A helix lying against strands and loops has a chemical problem to solve: it must cover greasy side chains while offering partners to the polar groups it shields from water. Here that surface belongs to a CHRD domain-containing protein from a Solirubrobacterales bacterium, and the sequence shown may be just one domain of it. The binder is a helical miniprotein of 93 residues. All structures are computed, so every effect on binding is a prediction rather than a measurement.

Target: MPSRTYSVKMTGKAETPTGAPNGSASAVVTLHGKTDQVCWRFKNLKGVTDPTYAHIHKGASGTSGNIVVALSTGLNFLTKGCVASSSTLIKAIEANPHSYYVNIHSKKYTGGAVRAQL

Starting binder: SLEKKIAEAQQAIIVFLENAYYQGYSDKKAEKEAKKLAKELKKLLGVSEKELYKFIMKYYNIQKKQGQPLGQKGLKKLAKDFEKLVKKLKKEQ

A model of the two together, with the target as the first chain:
Amino acid sequence: MPSRTYSVKMTGKAETPTGAPNGSASAVVTLHGKTDQVCWRFKNLKGVTDPTYAHIHKGASGTSGNIVVALSTGLNFLTKGCVASSSTLIKAIEANPHSYYVNIHSKKYTGGAVRAQL
Amino acid sequence: SLEKKIAEAQQAIIVFLENAYYQGYSDKKAEKEAKKLAKELKKLLGVSEKELYKFIMKYYNIQKKQGQPLGQKGLKKLAKDFEKLVKKLKKEQ
């Protein structure tokens, strides 16, 4: 299976409840169907003070949903990496990417500072 | 490979723990969700569902007592402990 890459612009306005008012970041999310990995890279973090965690959630635009992939975990924020996932989840995201979003949480915006649908 | 399946299971346990923390699971909710996860991980790994459930709940309780997520050190320990458990259970079958 070929990999699928999603390049998105995250904003605070996309979060529910609204995140950092002037927050933005670029995200590249790559789903590797051959190795069952999810890889990410964040760049150009603006207005996101003290980032903590990053996830992929299942949720339509305007809604909050459960975490389905833990990207940056723990207290030291990681702007890039790869984590294991399942072929089932990767196929589900590829089938309806707009039903999933990537986000970054921060100390001030614990529900999410910036977000983008895939 | 068994290593790939262990990594997938570790990620699923981390996702469970982070949902439990950020959504504020009650113990009853955590038990229900951990039972579902243990059943899924049994299908993936072919080892005792009961032992998987006990492991998941062990780390849920550690996280609950901390009052915060496990952190990088706690997640490294979880990953190491889980790998040891699965390899032990596979040997016993």

The binder's first helix supplies most of the contacts, running from the target's Asp36 and Ser85, past Ile67 to Ala70, and on to Tyr53 and His55. Each variant makes one change to the current lead, the best design so far, which at first is the starting binder.

## Gln11→Phe

Is the binder predicted to attach better after Gln11→Phe? No, far less well. The binder's Gln11, in the first helix, hydrogen-bonds to the backbone of the target's Ala70 and rests against Val83 and Ala84. With phenylalanine, no reliable bound arrangement emerges. A ring might seem suited to those nonpolar neighbours, but it cannot replace the hydrogen bond, which probably matters here.

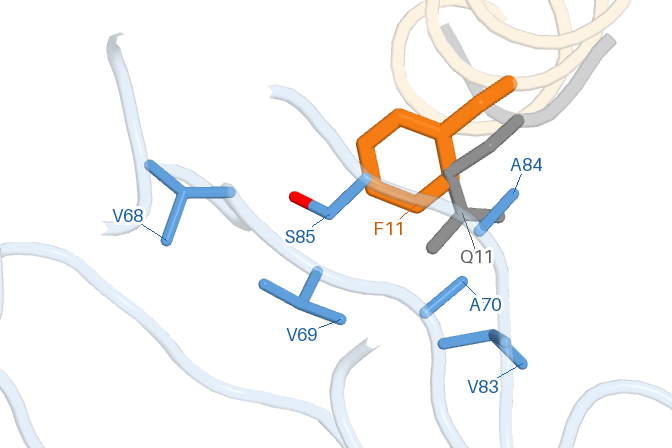
Gln11→Phe near the target's Ala70, Val83 and Ala84, with the old side chain gray, the new one orange and target residues blue. Each close-up shows one of several predicted models, with close polar atoms joined by dashes; the text follows the consensus of the predictions, so the two can differ.

## Gln72→His

Would the Gln72→His variant bind more weakly than the current lead, or more strongly? Probably neither; the two are predicted to be roughly equal. In the binder's fourth helix, Gln72 only brushes the target's Thr73, Gly74 and Asn76, and histidine brushes the first two. Neither side chain seems to contribute much, and glutamine stays.

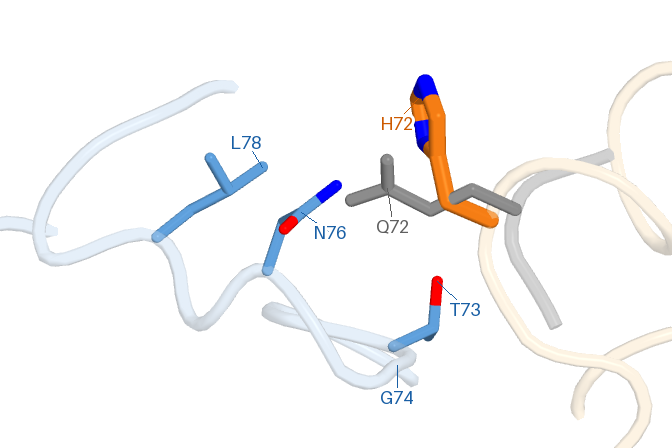
Gln72→His beside the target's Thr73, Gly74 and Asn76.

## Val15→Ile

Does Val15→Ile make this a better binder? No, a worse one, by prediction. Val15, in the binder's first helix, sits against the target's Ile67, Val68 and Val69, and isoleucine meets the same three. The contacts alone do not explain the loss, though the extra carbon may crowd an already close fit.

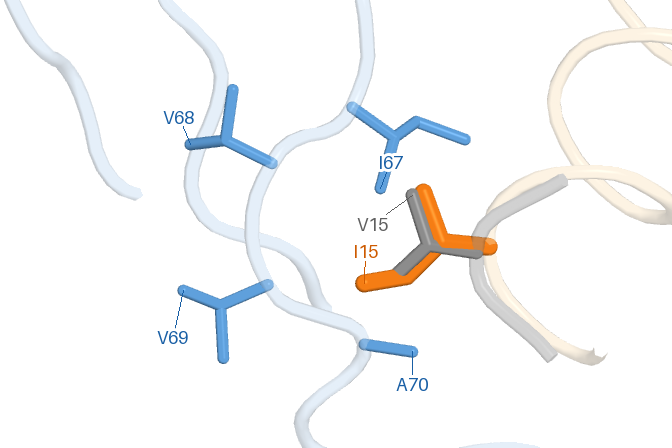
Val15→Ile against the target's Ile67, Val68 and Val69.

## Ala7→Glu

Does Ala7→Glu help or harm predicted binding? It harms it. Position 7 of the binder's first helix grazes the target's Ala84 as either residue, so no lost contact accounts for the result. One possibility is that negative charge is unwelcome at the end of the helix that approaches the target's Asp36.

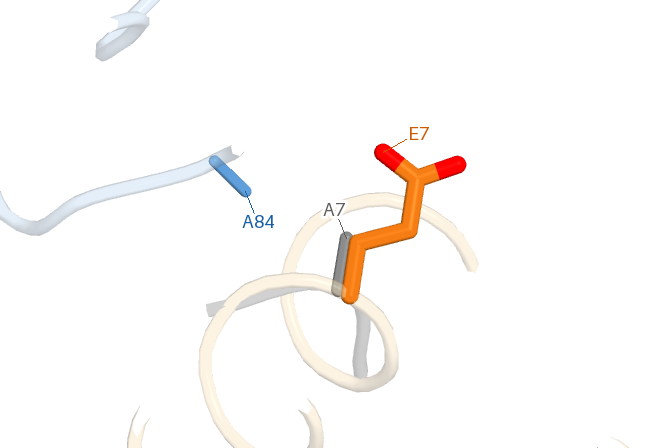
Ala7→Glu near the target's Ala84.

## Asn19→Asp

How should the Asn19→Asp variant rank against the current lead in predicted binding? Far below it. The binder's Asn19, in the first helix, lies against the target's Ile67 and hydrogen-bonds to its backbone. Aspartate keeps both kinds of contact and also touches Asn66, while the binder's Gln72 gains a backbone hydrogen bond with the target's Gly74.

The contacts therefore give no warning. Aspartate has nearly the shape of asparagine, but it is charged and lacks the amide's hydrogen-bond donor. Shielding that charge from water may be costly.

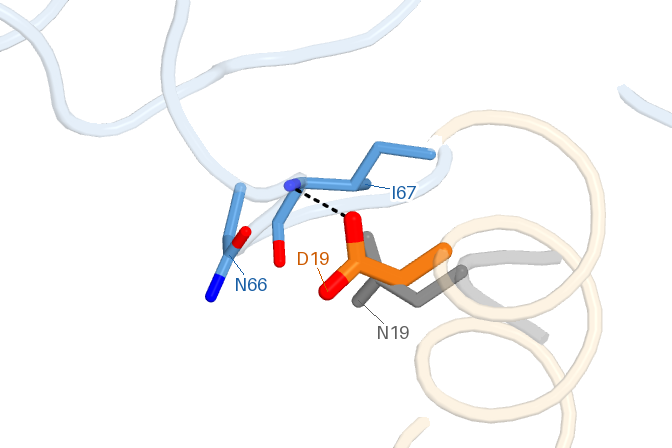
Asn19→Asp beside the target's Asn66 and Ile67.

## Lys4→Tyr

After Lys4→Tyr, is the binder expected to hold the target better? No, less well. Near the start of the binder's first helix, Lys4 lies against the target's Asp36 and forms a salt bridge with it. Tyrosine touches Asp36 and Ala84 and hydrogen-bonds to the backbone of Thr35 and Asp36, but the charge pairing is gone. The binder's Glu8 also now sits close to Asp36, like charge beside like. The new contacts apparently cannot make up for the poorer electrostatics.

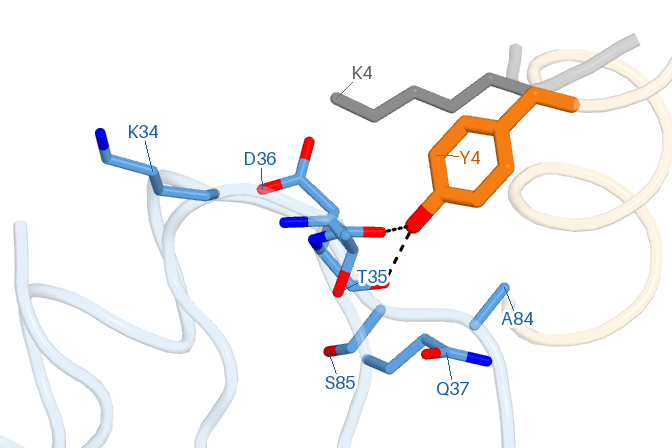
Lys4→Tyr near the target's Thr35, Asp36 and Ala84.

## Val15→Leu

Would the Val15→Leu variant bind more weakly or more strongly than the current lead? Much more weakly, the prediction says. The binder adopts a different pose, in which residue 15 leaves the target's Ile67, Val68 and Val69 for Ala70, Leu71, Ser72, Thr73 and Val83. Together with the isoleucine result, this suggests that the original spot has room for valine and little more.

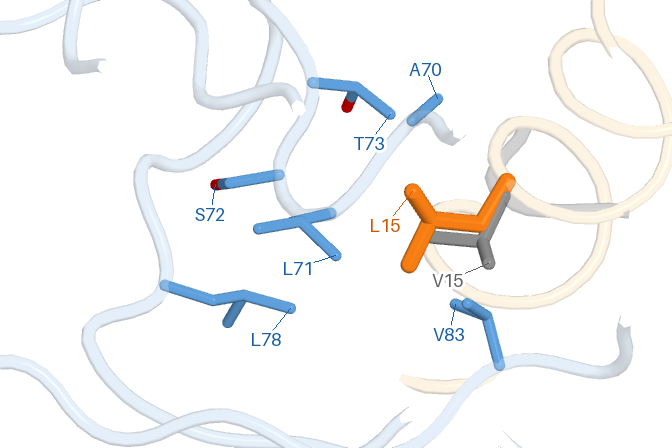
Val15→Leu, with the old binder laid onto the new pose, near the target's Ala70, Leu71, Ser72, Thr73 and Val83.

## Glu8→Asp

Does Glu8→Asp improve the binder? No, it is predicted to make it far worse. Glu8, in the binder's first helix, rests on the target's Ser85 and Ser86, and with aspartate the model finds no convincing way to dock. The charge is unchanged, so the shorter reach may be responsible. Aspartate is also generally less comfortable in a helix.

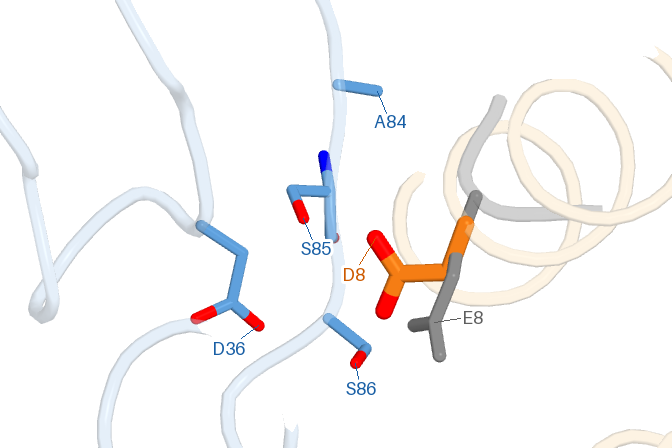
Glu8→Asp near the target's Asp36, Ser85 and Ser86.

## Gln11→Ile

Is Gln11→Ile expected to help binding or harm it? It does great harm. As with phenylalanine, the binder has no dependable placement on the target. Two nonpolar side chains of quite different size now give the same result, pointing to a need for glutamine's polar tip, which bonds to the backbone of the target's Ala70.

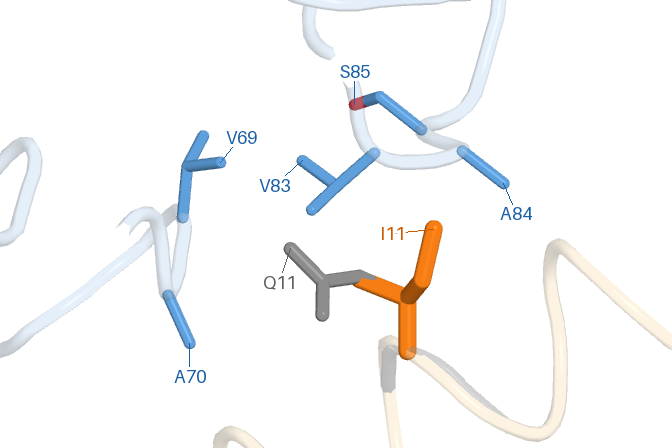
Gln11→Ile, with the variant laid onto the earlier design's pose, near the target's Ala70, Val83 and Ala84.

## Asn19→Arg

Where does the Asn19→Arg variant rank in predicted binding? Far below the current lead. No trustworthy complex is modelled, so there are no new contacts to inspect. Arginine can donate hydrogen bonds, but it is long and charged, and probably cannot fit where the binder's compact asparagine meets the backbone of the target's Ile67.

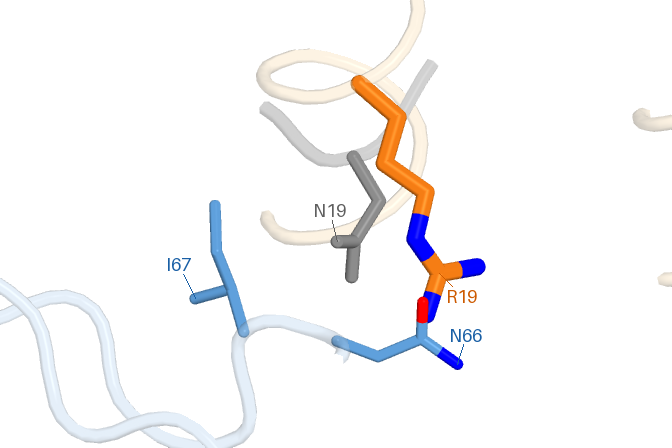
Asn19→Arg beside the target's Asn66 and Ile67.

## Asn19→Leu

Does the modelled binder attach better after Asn19→Leu? No, much less well. Again the binding arrangement is left uncertain. Leucine is neutral and close to asparagine in size, yet its side chain cannot hydrogen-bond to the backbone of the target's Ile67. A similar shape without the amide seems insufficient.

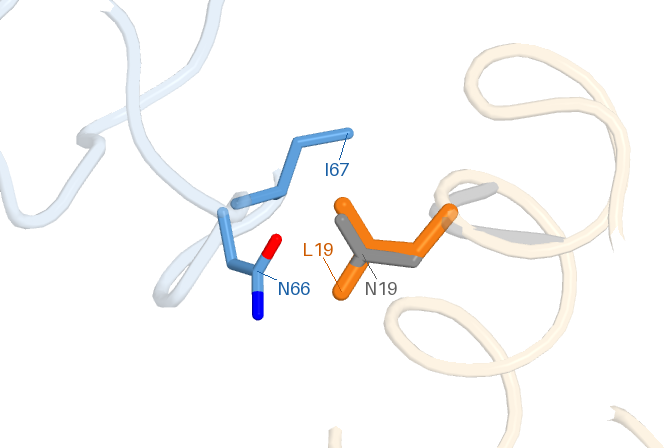
Asn19→Leu, with the variant laid onto the earlier design's pose, beside the target's Asn66 and Ile67.

## Glu8→Gln

Would the Glu8→Gln variant bind more weakly than the current lead, or more strongly? More strongly, most likely, according to the prediction. Where the binder's glutamate rests on the target's Ser85 and Ser86, glutamine touches Ser85 and hydrogen-bonds to its backbone. Farther off, the binder's Glu18 gains a hydrogen bond to the target's Thr73, and its Gln72 gains a backbone-to-backbone bond with the target's Gly74.

Glutamine keeps the length that aspartate gives up, adds a donor and removes a negative charge near the target's Asp36. Any of these may contribute. This variant becomes the current lead.

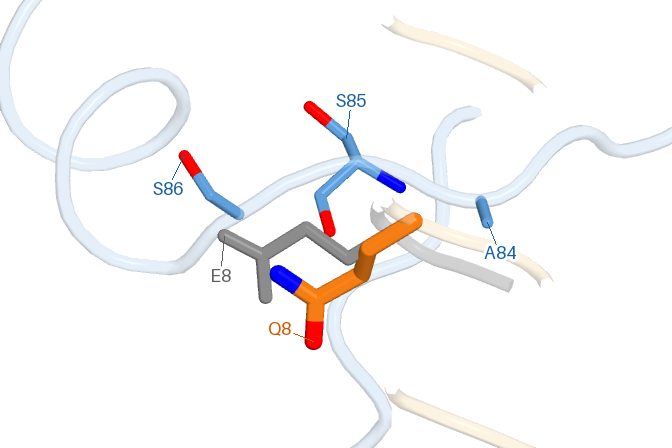
Glu8→Gln near the target's Ala84, Ser85 and Ser86.

## Leu75→Phe

Does Leu75→Phe make for a better binder? No, the prediction is for a worse one. In the current lead, Leu75 of the binder's fourth helix covers the target's Thr73 and Gly74, whereas phenylalanine meets only Thr73. The binder's Glu18 loses its bond to Thr73, and the backbone bond from its Gln72 moves from Gly74 to Thr73. The binder's Gln8 does gain a hydrogen bond to the target's Asp36, but the larger ring seems to unsettle the fit along the target's loop.

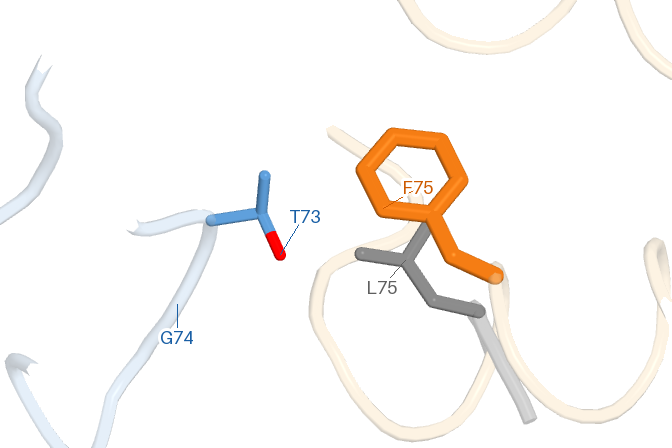
Leu75→Phe against the target's Thr73 and Gly74.

## Leu70→Thr

In the model, does Leu70→Thr help or harm binding? It harms it. Leu70, in the binder loop before the fourth helix, lightly touches the target's Tyr53, Gly74 and Leu75, while threonine makes no lasting contact. The bonds from the binder's Glu18 to the target's Thr73 and from Gln72 to Gly74 disappear, and Gln72 bonds to the backbone of Thr73 instead. Leucine may matter chiefly by holding this part of the binder in position.

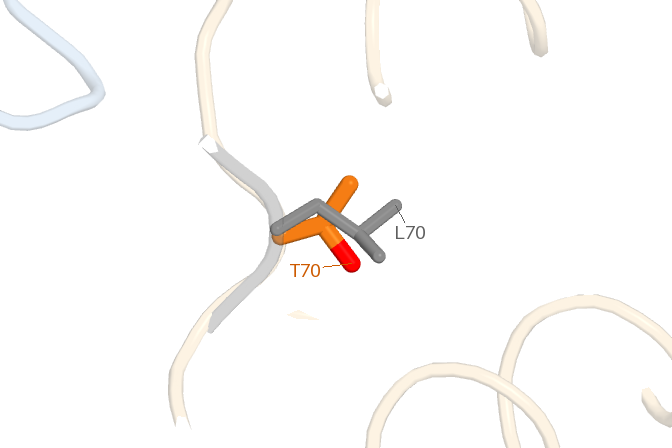
Leu70→Thr in the binder's loop, with no target residue close enough to be drawn.

## Gly71→Asp

How does the Gly71→Asp variant compare with the current lead in predicted binding? They are about level. Gly71, in the same binder loop, skims the target's Gly74 and Leu75, and aspartate settles against that leucine. A carboxylate has little to offer a hydrocarbon side chain, which may be why closer contact brings no clear gain. Glycine stays.

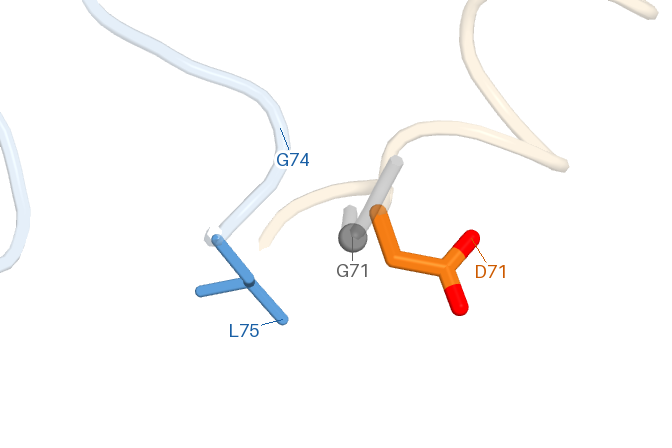
Gly71→Asp beside the target's Gly74 and Leu75.

## Tyr22→Phe

Is the binder predicted to attach better after Tyr22→Phe? Yes, it is. In the current lead, Tyr22 of the binder's first helix rests on the target's His105. Phenylalanine nestles among Tyr53, His55, Ile67 and His105, although the binder's Gln23 loses its hydrogen bond to the target's Asn66.

The change removes only a hydroxyl, a group that is costly to bury without a partner. Without it, the ring can probably sit more fully in this largely aromatic patch. The variant becomes the current lead, carrying both Gln8 and Phe22.

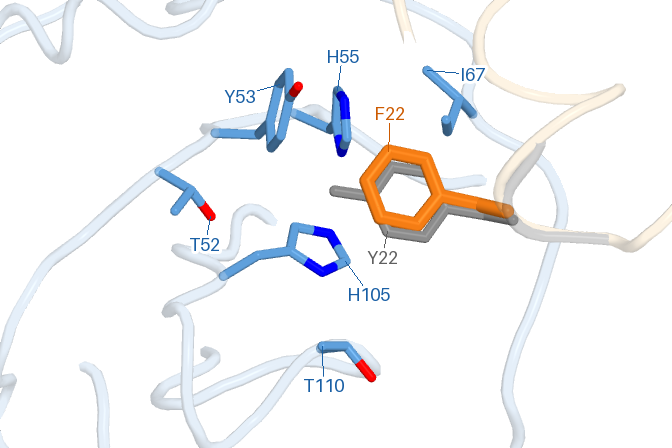
Tyr22→Phe among the target's Tyr53, His55, Ile67 and His105.

## Ala7→Ile

Would the Ala7→Ile variant bind more weakly or more strongly than the current lead? Probably neither; predicted binding is roughly equal. Like alanine, isoleucine only grazes the target's Ala84, and the binder's Lys4 no longer lies snugly against the target's Asp36. Bulk seems tolerated here, which fits the idea that glutamate's drawback is its charge, though the two changes are made on different leads. Alanine stays.

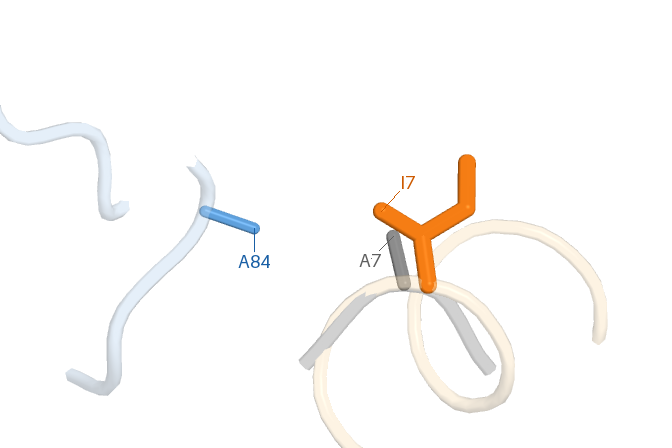
Ala7→Ile near the target's Ala84.

## Asn19→Tyr

Does Asn19→Tyr make this a better binder? No, a far worse one, by prediction. Tyrosine still touches the target's Ile67 but loses the backbone hydrogen bond, and the pose shifts. The binder's Gln23 takes up a bond to that backbone and touches the target's Asn66, while its Val15 reaches the target's Ala70. At the other end of the helix, Lys4 loses its contact and salt bridge with the target's Asp36, and Gln8 no longer rests on Ser85. The bulky ring appears to lever the helix out of place.

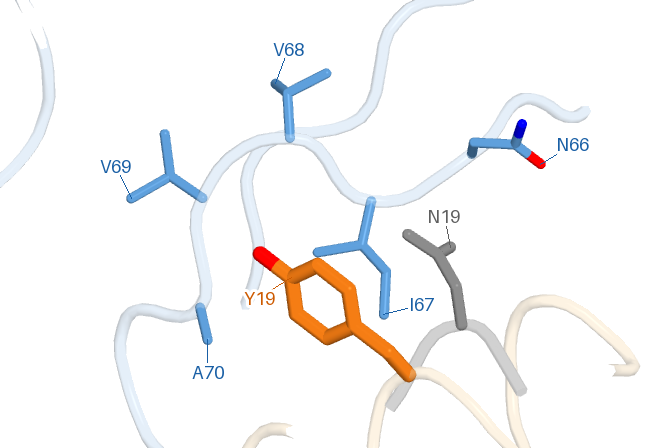
Asn19→Tyr near the target's Asn66, Ile67 and Ala70.

## What this target wants

The best design overall carries Glu8→Gln and Tyr22→Phe. It is predicted to bind better than the starting binder, and its interface is modelled with confidence.

Final binder: SLEKKIAQAQQAIIVFLENAYFQGYSDKKAEKEAKKLAKELKKLLGVSEKELYKFIMKYYNIQKKQGQPLGQKGLKKLAKDFEKLVKKLKKEQ

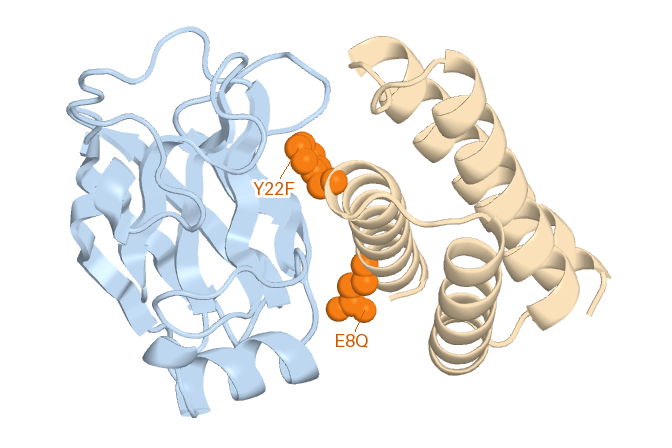
The final complex, with the target pale blue, the binder pale orange and the changed side chains, Gln8 and Phe22, as orange spheres.

The predictions favor a first helix that offers neutral amides to the target's backbone: Gln8 to Ser85, Gln11 to Ala70 and Asn19 to Ile67. In the final model, the binder's Gln8 also bonds to the target's Asp36, which pairs with a positive side chain at binder position 4. Position 15 favors a small valine against the target's Ile67 to Val69, and position 22 a ring without a hydroxyl among Tyr53, His55, Ile67 and His105.

The binder's Glu18 bonds to the target's His55 and Thr73, and its Pro69 rests on Tyr53, though neither position is varied. Leucine is preferred to the alternative tried at each of binder positions 70 and 75, while positions 71 and 72 accept their changes without benefit.

The predictions argue against negative charge at binder positions 7, 8 and 19, nonpolar replacements for Gln11, and extra bulk at 15. Asn19 looks especially exacting, since acidic, basic, aliphatic and aromatic substitutes all bring large predicted losses.